Scientist: The target is a DUF3768 domain-containing protein from Alphaproteobacteria.

Target sequence: MSGRDENTRACNIQAENRAAQIAALNDAFRAGASSGTFAITQGVIALGRGAVVQIMERVQSFTAFYTDNDPYGERDFGAFEWLGQLIYWKIDYYDRQMWQGSPDPADPAVTTRVLTIMLASEY

Starting minibinder: RRRSNPPFFDRIPALARSLLADRRARPFRSGDVVIRRNESLLVIQFDAEDGNALEAIRQALREFLEEQE

Predicted complex (target, then binder):
């Protein structure tokens, strides 16, 4: 961060960099590279044991992020079809006690991440 | 605040906290992965301090679900 012309450009880059920082934390968490919590709804469990395992694999390997479905670039939501079922997954950011939203999702020390896998009808 | 329209989704954080705090429910444990379940949710807690937990999560989930047979 140097120079006045760099400050205007740096503000735009900082906003993109913050979203990229959050997205990298979300990717790592979803792939099991950082500690956290996954929740799977009864609606997804009811699809059957093989379905649940395959759906988990699809969530962990999901890459289909585009501007239309990820406009803030945080890679915190996705949807895919599994045998005619529309499945959603979503990462939510809570404080460490899970009482309210995280004060800073870019800081793992103050954030608890929960990834929820659900049917679209449950959202 | 607009999220109040999908009432089940709005309850998931509270349901997860309640399930994680329930000392009477015996968790299923496989390595550094802990699975708890009730009628609403299956919750997986995992620790990646010793390395990537991707395969451990899938394996624990598979093992847990196979116990139902």

All structures and binding outcomes here are predictions from modeled interfaces, not measurements.

The first round is N38S, at a binder loop residue with no lasting contact with the target. Is the variant predicted to bind worse than the starting design?

Colleague: No, they're comparable. Serine makes no stable contact either, so shortening this polar side chain probably matters little. The starting design remains the parent.

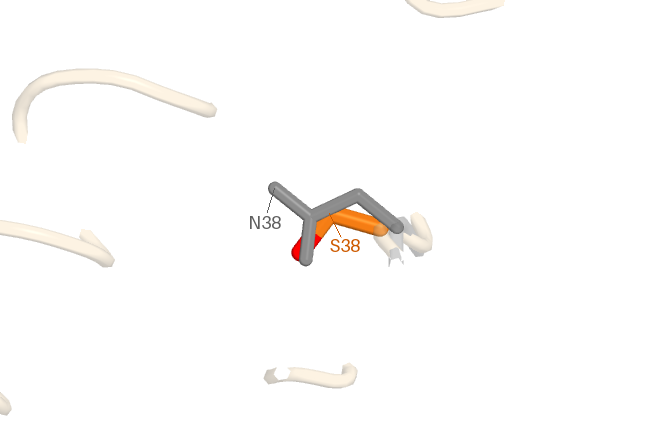
Binder substitution N38S, with the old side chain gray and the new one orange; target residues, blue in these close-ups, are too distant to appear. In every panel, a dashed line is a polar contact in that particular model; the text goes by what most predictions agree on, which may be fewer bonds.

Scientist: A16, in the binder's first helix, only grazes target M98. What happens to predicted binding with A16V?

Colleague: It probably improves. Valine rests against target M98, and its two extra methyl groups plausibly fill space beside that nonpolar side chain. Elsewhere, binder R58 gains a salt bridge to target E57, while binder E69 loses one to target R49. The A16V design becomes the parent.

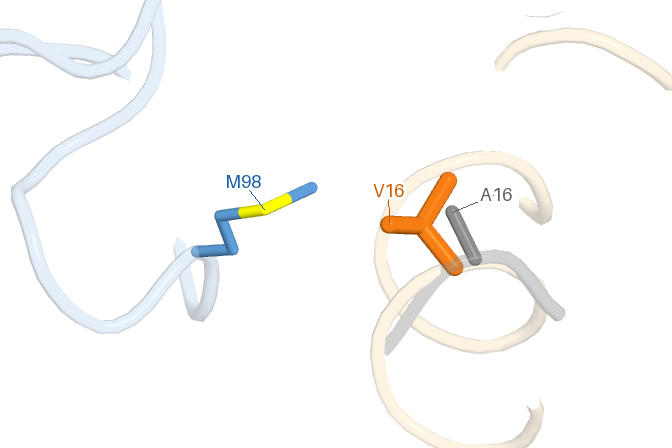
Binder substitution A16V beside target M98.

Scientist: Binder loop residue E39 just brushes target Q42. Is E39K likely to make the binder stickier?

Colleague: No, likely unchanged. Lysine is equally peripheral, which suggests that neither charge has a useful partner here. The parent stays.

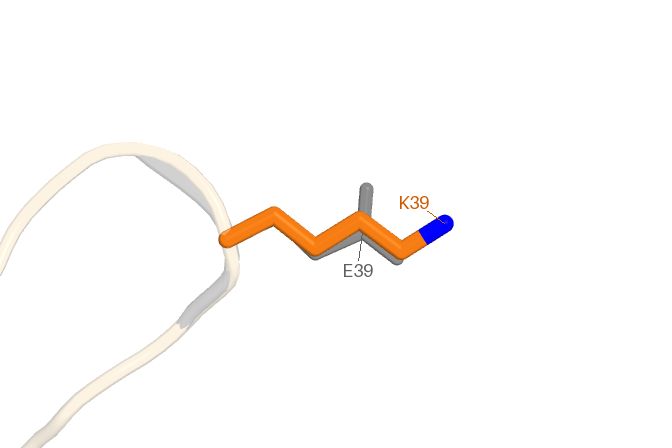
Binder substitution E39K, with no target residue near enough to show.

Scientist: Binder E49, in another loop, lightly touches target S35. Tell me whether E49H gains or loses predicted affinity.

Colleague: Neither. Histidine gives up that faint contact, which presumably contributed little. A salt bridge appears elsewhere, between binder R2 and target D76, without a net benefit, so the substitution is dropped.

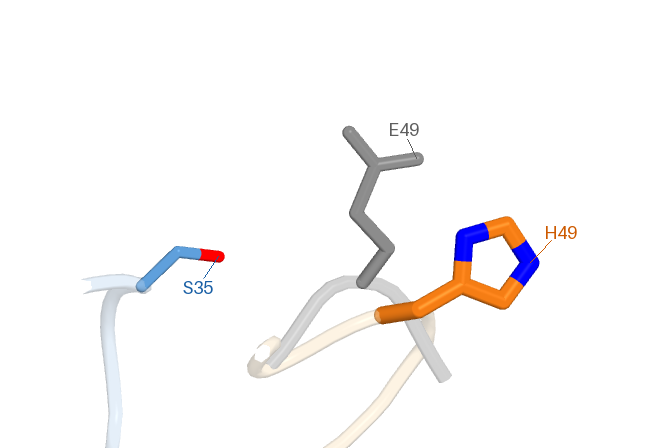
Binder substitution E49H near target S35.

Scientist: F46, on the binder's third strand, nestles against target F29, G32, S35, G36 and F38, and shares a backbone hydrogen bond with G36. How would the predictions classify F46K: affinity-enhancing, affinity-reducing or neutral?

Colleague: Affinity-reducing. Lysine only skims target G32, S35 and G36, losing both aromatic contacts and the backbone bond. Binder D47 and A48 also lose their hydrogen bonds to target S35, and a new one from binder Q45 to target T37 doesn't compensate. The ring probably fills this site and steadies the adjoining loop in a way a flexible, charged chain cannot. F46 stays.

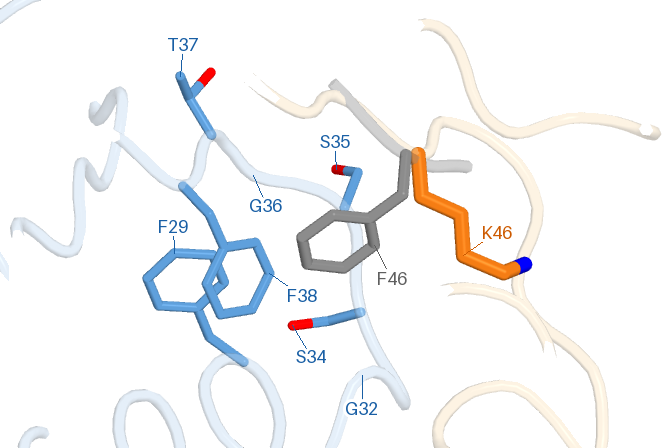
Binder substitution F46K among target F29, G32, S34, S35, G36, T37 and F38.

Scientist: In the parent, F8 of the binder's first helix has no consistent target contact. Is F8L predicted to weaken or strengthen binding?

Colleague: Neither; it's steady. Leucine reaches target T41 and E122, but touching these polar residues may offer little hydrophobic gain. The parent keeps F8.

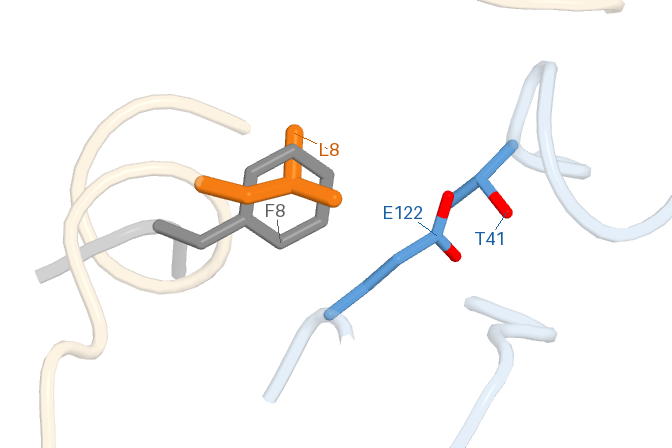
Binder substitution F8L with target T41 and E122.

Scientist: L41, on the binder's third strand, lies against target T41. Is L41V expected to bind worse than the parent?

Colleague: No, about equally. The shorter valine loses that contact and only grazes target I40. Valine suits strands, which might offset the loss, or the contact may simply be minor. The parent is unchanged.

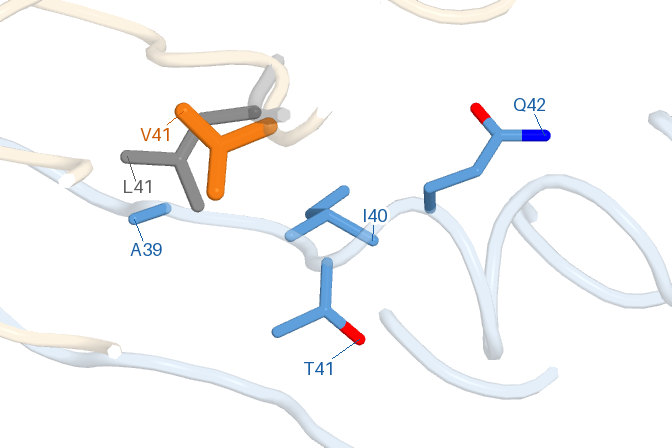
Binder substitution L41V alongside target A39, I40, T41 and Q42.

Scientist: R1, at the binder's N-terminus, makes glancing contact with target Y72. What does R1F do to predicted binding?

Colleague: It probably stays level. The ring finds no lasting partner, and farther away binder L54 loses a backbone hydrogen bond to target Q60. A chain end may be too mobile to depend on one side chain. R1 stays.

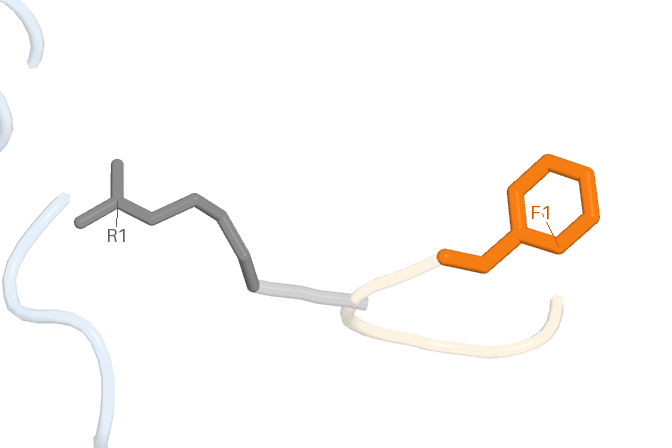
Binder substitution R1F, with the old binder overlaid on the new pose and no target residue in range.

Scientist: At the binder's other end, E69 is only just in touch with target R49. Is E69K likely to make it stickier?

Colleague: No, likely unchanged. Lysine also stays at the fringe of target R49. Like charges could repel, but an exposed terminal residue can probably turn away. Binder R58 loses its salt bridge to target E57 too, at no evident cost. The parent stands.

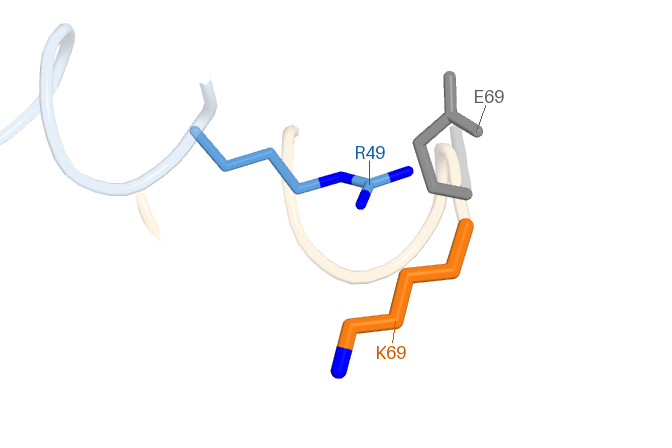
Binder substitution E69K near target R49.

Scientist: A53, in the binder's second helix, sits against target G32, and their backbones share a hydrogen bond. Does A53R gain or lose affinity in the prediction?

Colleague: Neither. Arginine keeps both interactions and adds none. The hydrogen bond needs no particular side chain, and the extra length presumably extends into solvent. It isn't carried forward.

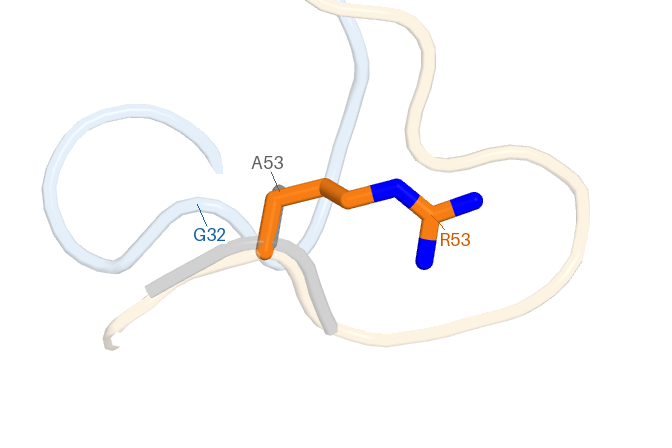
Binder substitution A53R beside target G32.

Scientist: Back at binder R1, with its slight contact to target Y72, classify the predicted effect of R1M on affinity.

Colleague: Neutral. Methionine leans on target D76, while distant contacts reshuffle: binder R62 replaces R58 as the partner of target E57, and binder E69 pairs with target R49. With arginine, phenylalanine and methionine all comparable, this position seems undemanding. The parent stays.

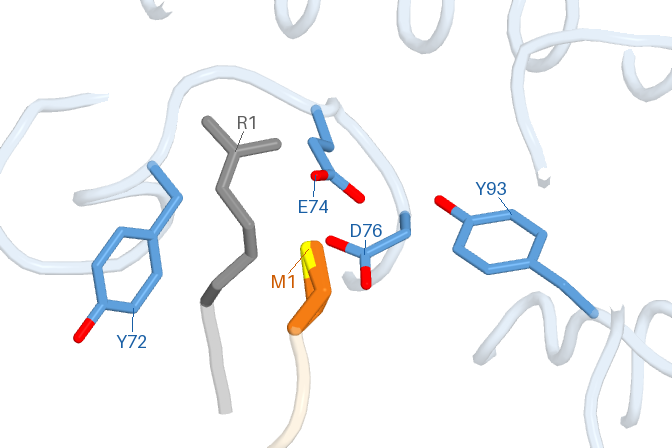
Binder substitution R1M with target Y72, E74, D76 and Y93, the old binder overlaid on the new pose.

Scientist: I12, in the binder's first helix, skims target Y94, V114 and T116. Should I12M weaken or strengthen modeled binding?

Colleague: Neither. Methionine settles against target T116, but exchanging several light contacts for a firmer one appears to be an even trade between similarly sized nonpolar residues. I12 is retained.

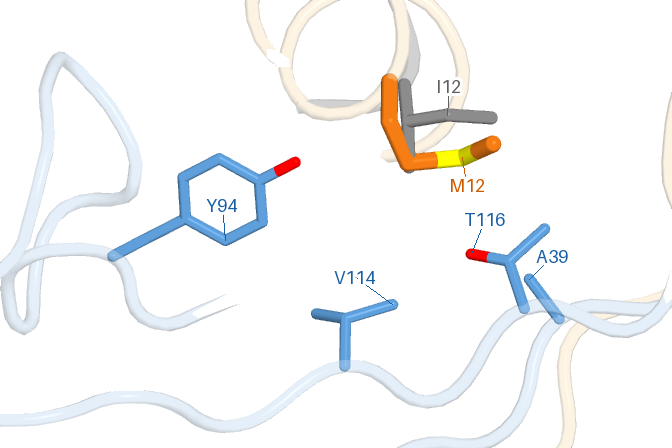
Binder substitution I12M facing target A39, Y94, V114 and T116.

Scientist: R3, in the binder's N-terminal tail, has no regular partner on the target in this parent. Is R3Y predicted to bind worse?

Colleague: No, they're comparable. Tyrosine finds no partner either, so the ring probably buries no useful surface. One distant salt bridge forms and another breaks, and the parent stays.

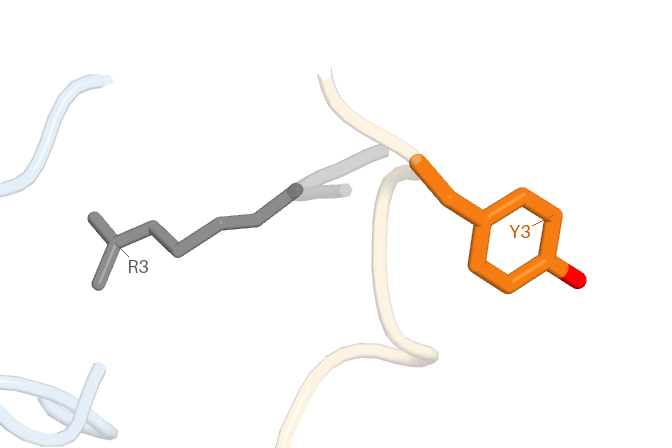
Binder substitution R3Y, with the old binder superimposed on the new pose and no target residue close enough to draw.

Scientist: R58, in the binder's second helix, contacts target E57 and Q60, with a salt bridge to the former and a hydrogen bond to the latter. What happens to predicted binding with R58V?

Colleague: It probably stays level. Valine still touches target E57 but can make neither polar bond. Binder R62 takes over the salt bridge, which may cushion the loss, although other variants lost that bridge without penalty too. The parent keeps R58.

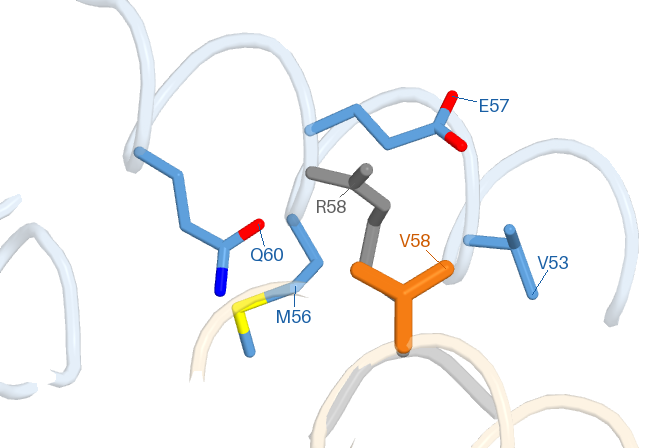
Binder substitution R58V with target V53, M56, E57 and Q60.

Scientist: Farther along that helix, binder E66 rests against target R49. Is E66I likely to be stickier?

Colleague: No, likely unchanged. Isoleucine keeps the contact, and binder E69 forms a salt bridge with target R49. Position 66 apparently needs no negative charge, perhaps because E69 can supply it. The substitution isn't kept.

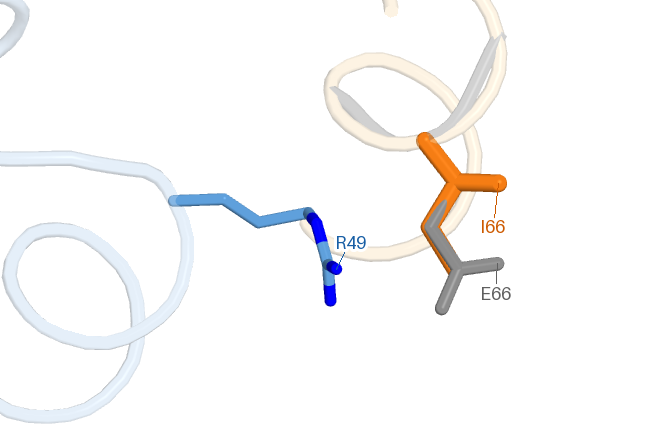
Binder substitution E66I beside target R49.

Scientist: P13, in the binder's first helix, lies against target Y94 and M98. Tell me whether P13L gains or loses predicted affinity.

Colleague: It gains affinity. Leucine keeps both contacts and adds a backbone hydrogen bond to target Y94. In the tail, binder R2 now hydrogen-bonds to target Y88 and Y123, and binder N5 meets Y123, though the second helix loses a few contacts. Removing proline frees a backbone NH and relaxes a constraint, which may let the first helix seat better, while leucine suits the nonpolar neighbors. This design, carrying A16V and P13L, becomes the parent.

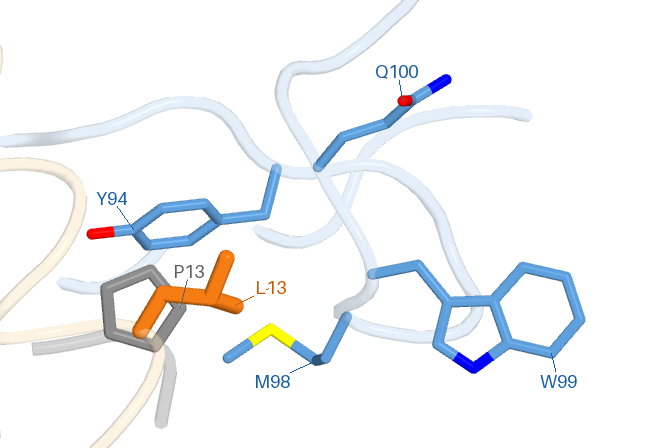
Binder substitution P13L with target Y94, M98, W99 and Q100.

Scientist: In this parent, binder E39 still only brushes target Q42. How do the predictions classify E39P?

Colleague: Neutral. Proline makes the same marginal contact. This loop position accepts glutamate, lysine or proline, suggesting that its side chain contributes little and its backbone tolerates stiffening. E39 stays.

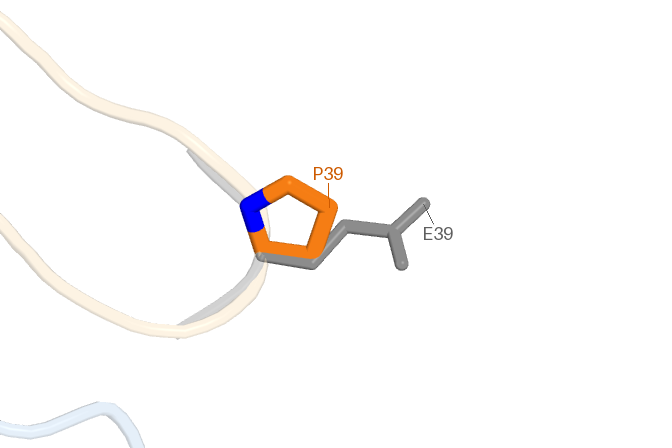
Binder substitution E39P, with no target residue close enough to appear.

Scientist: I44, on the binder's third strand, meets target F38 through both side-chain contact and a backbone hydrogen bond. Is I44V expected to weaken or strengthen binding?

Colleague: Neither; it's steady. Valine loses the side-chain contact but keeps the hydrogen bond, so strand pairing may matter more than the missing carbon. Regained contacts in the second helix could also compensate, including binder I57 against target M56. The parent stays.

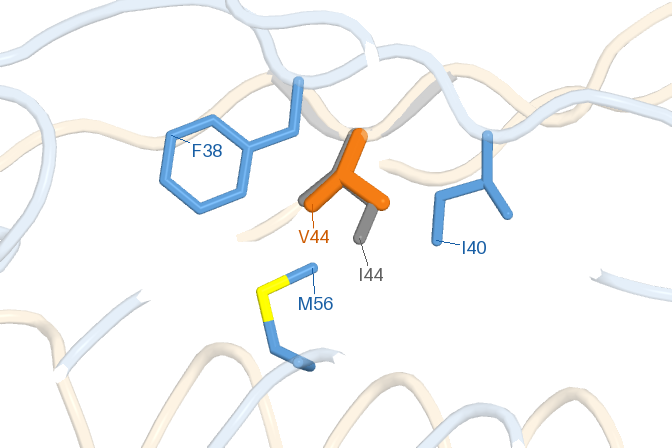
Binder substitution I44V with target F38, I40 and M56.

Scientist: Which design is best overall?

Colleague: The one carrying A16V and P13L. It is predicted to bind far better than the starting design, and its interface is modeled with confidence.

Final sequence: RRRSNPPFFDRILALVRSLLADRRARPFRSGDVVIRRNESLLVIQFDAEDGNALEAIRQALREFLEEQE

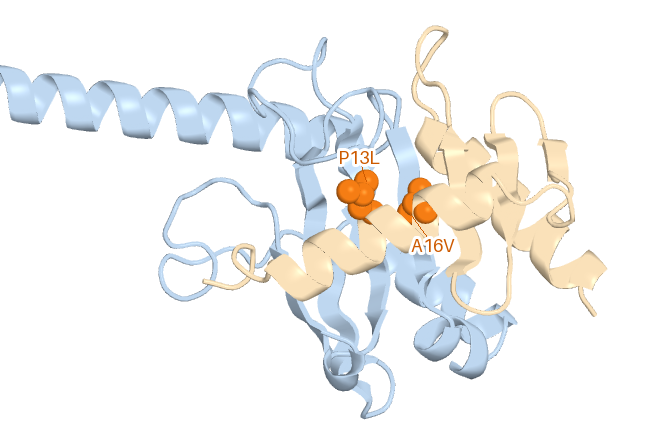
The final complex, with the target pale blue, the binder pale orange and the side chains that differ from the start as orange spheres.

Scientist: What does this target want from a binder?

Colleague: The predictions favor a paired strand with a helix on either side. Binder S40, L42, I44 and F46 form backbone hydrogen bonds to target Q42, I40, F38 and G36, respectively. Position 46 appears to need a large hydrophobic group against target F29 and F38, with the following loop bonded to target S35. Binder positions 41 and 44 each tolerate the smaller valine.

Both predicted gains come from the binder's first helix, where larger aliphatic residues are favored: leucine at 13 against target Y94 and M98, and valine at 16 against M98. Binder F8, F9 and I12 extend that nonpolar face in the final model. In the second helix, binder I57, L61 and L65 together cover target F38, I40, V52 and M56. That suggests keeping them hydrophobic, although none was varied.

The models argue against lysine in place of binder F46, and against proline at 13 when leucine is available. They also give little reason to chase the outlying salt bridges to target R49 and E57, which come and go with little consistent effect on predicted binding.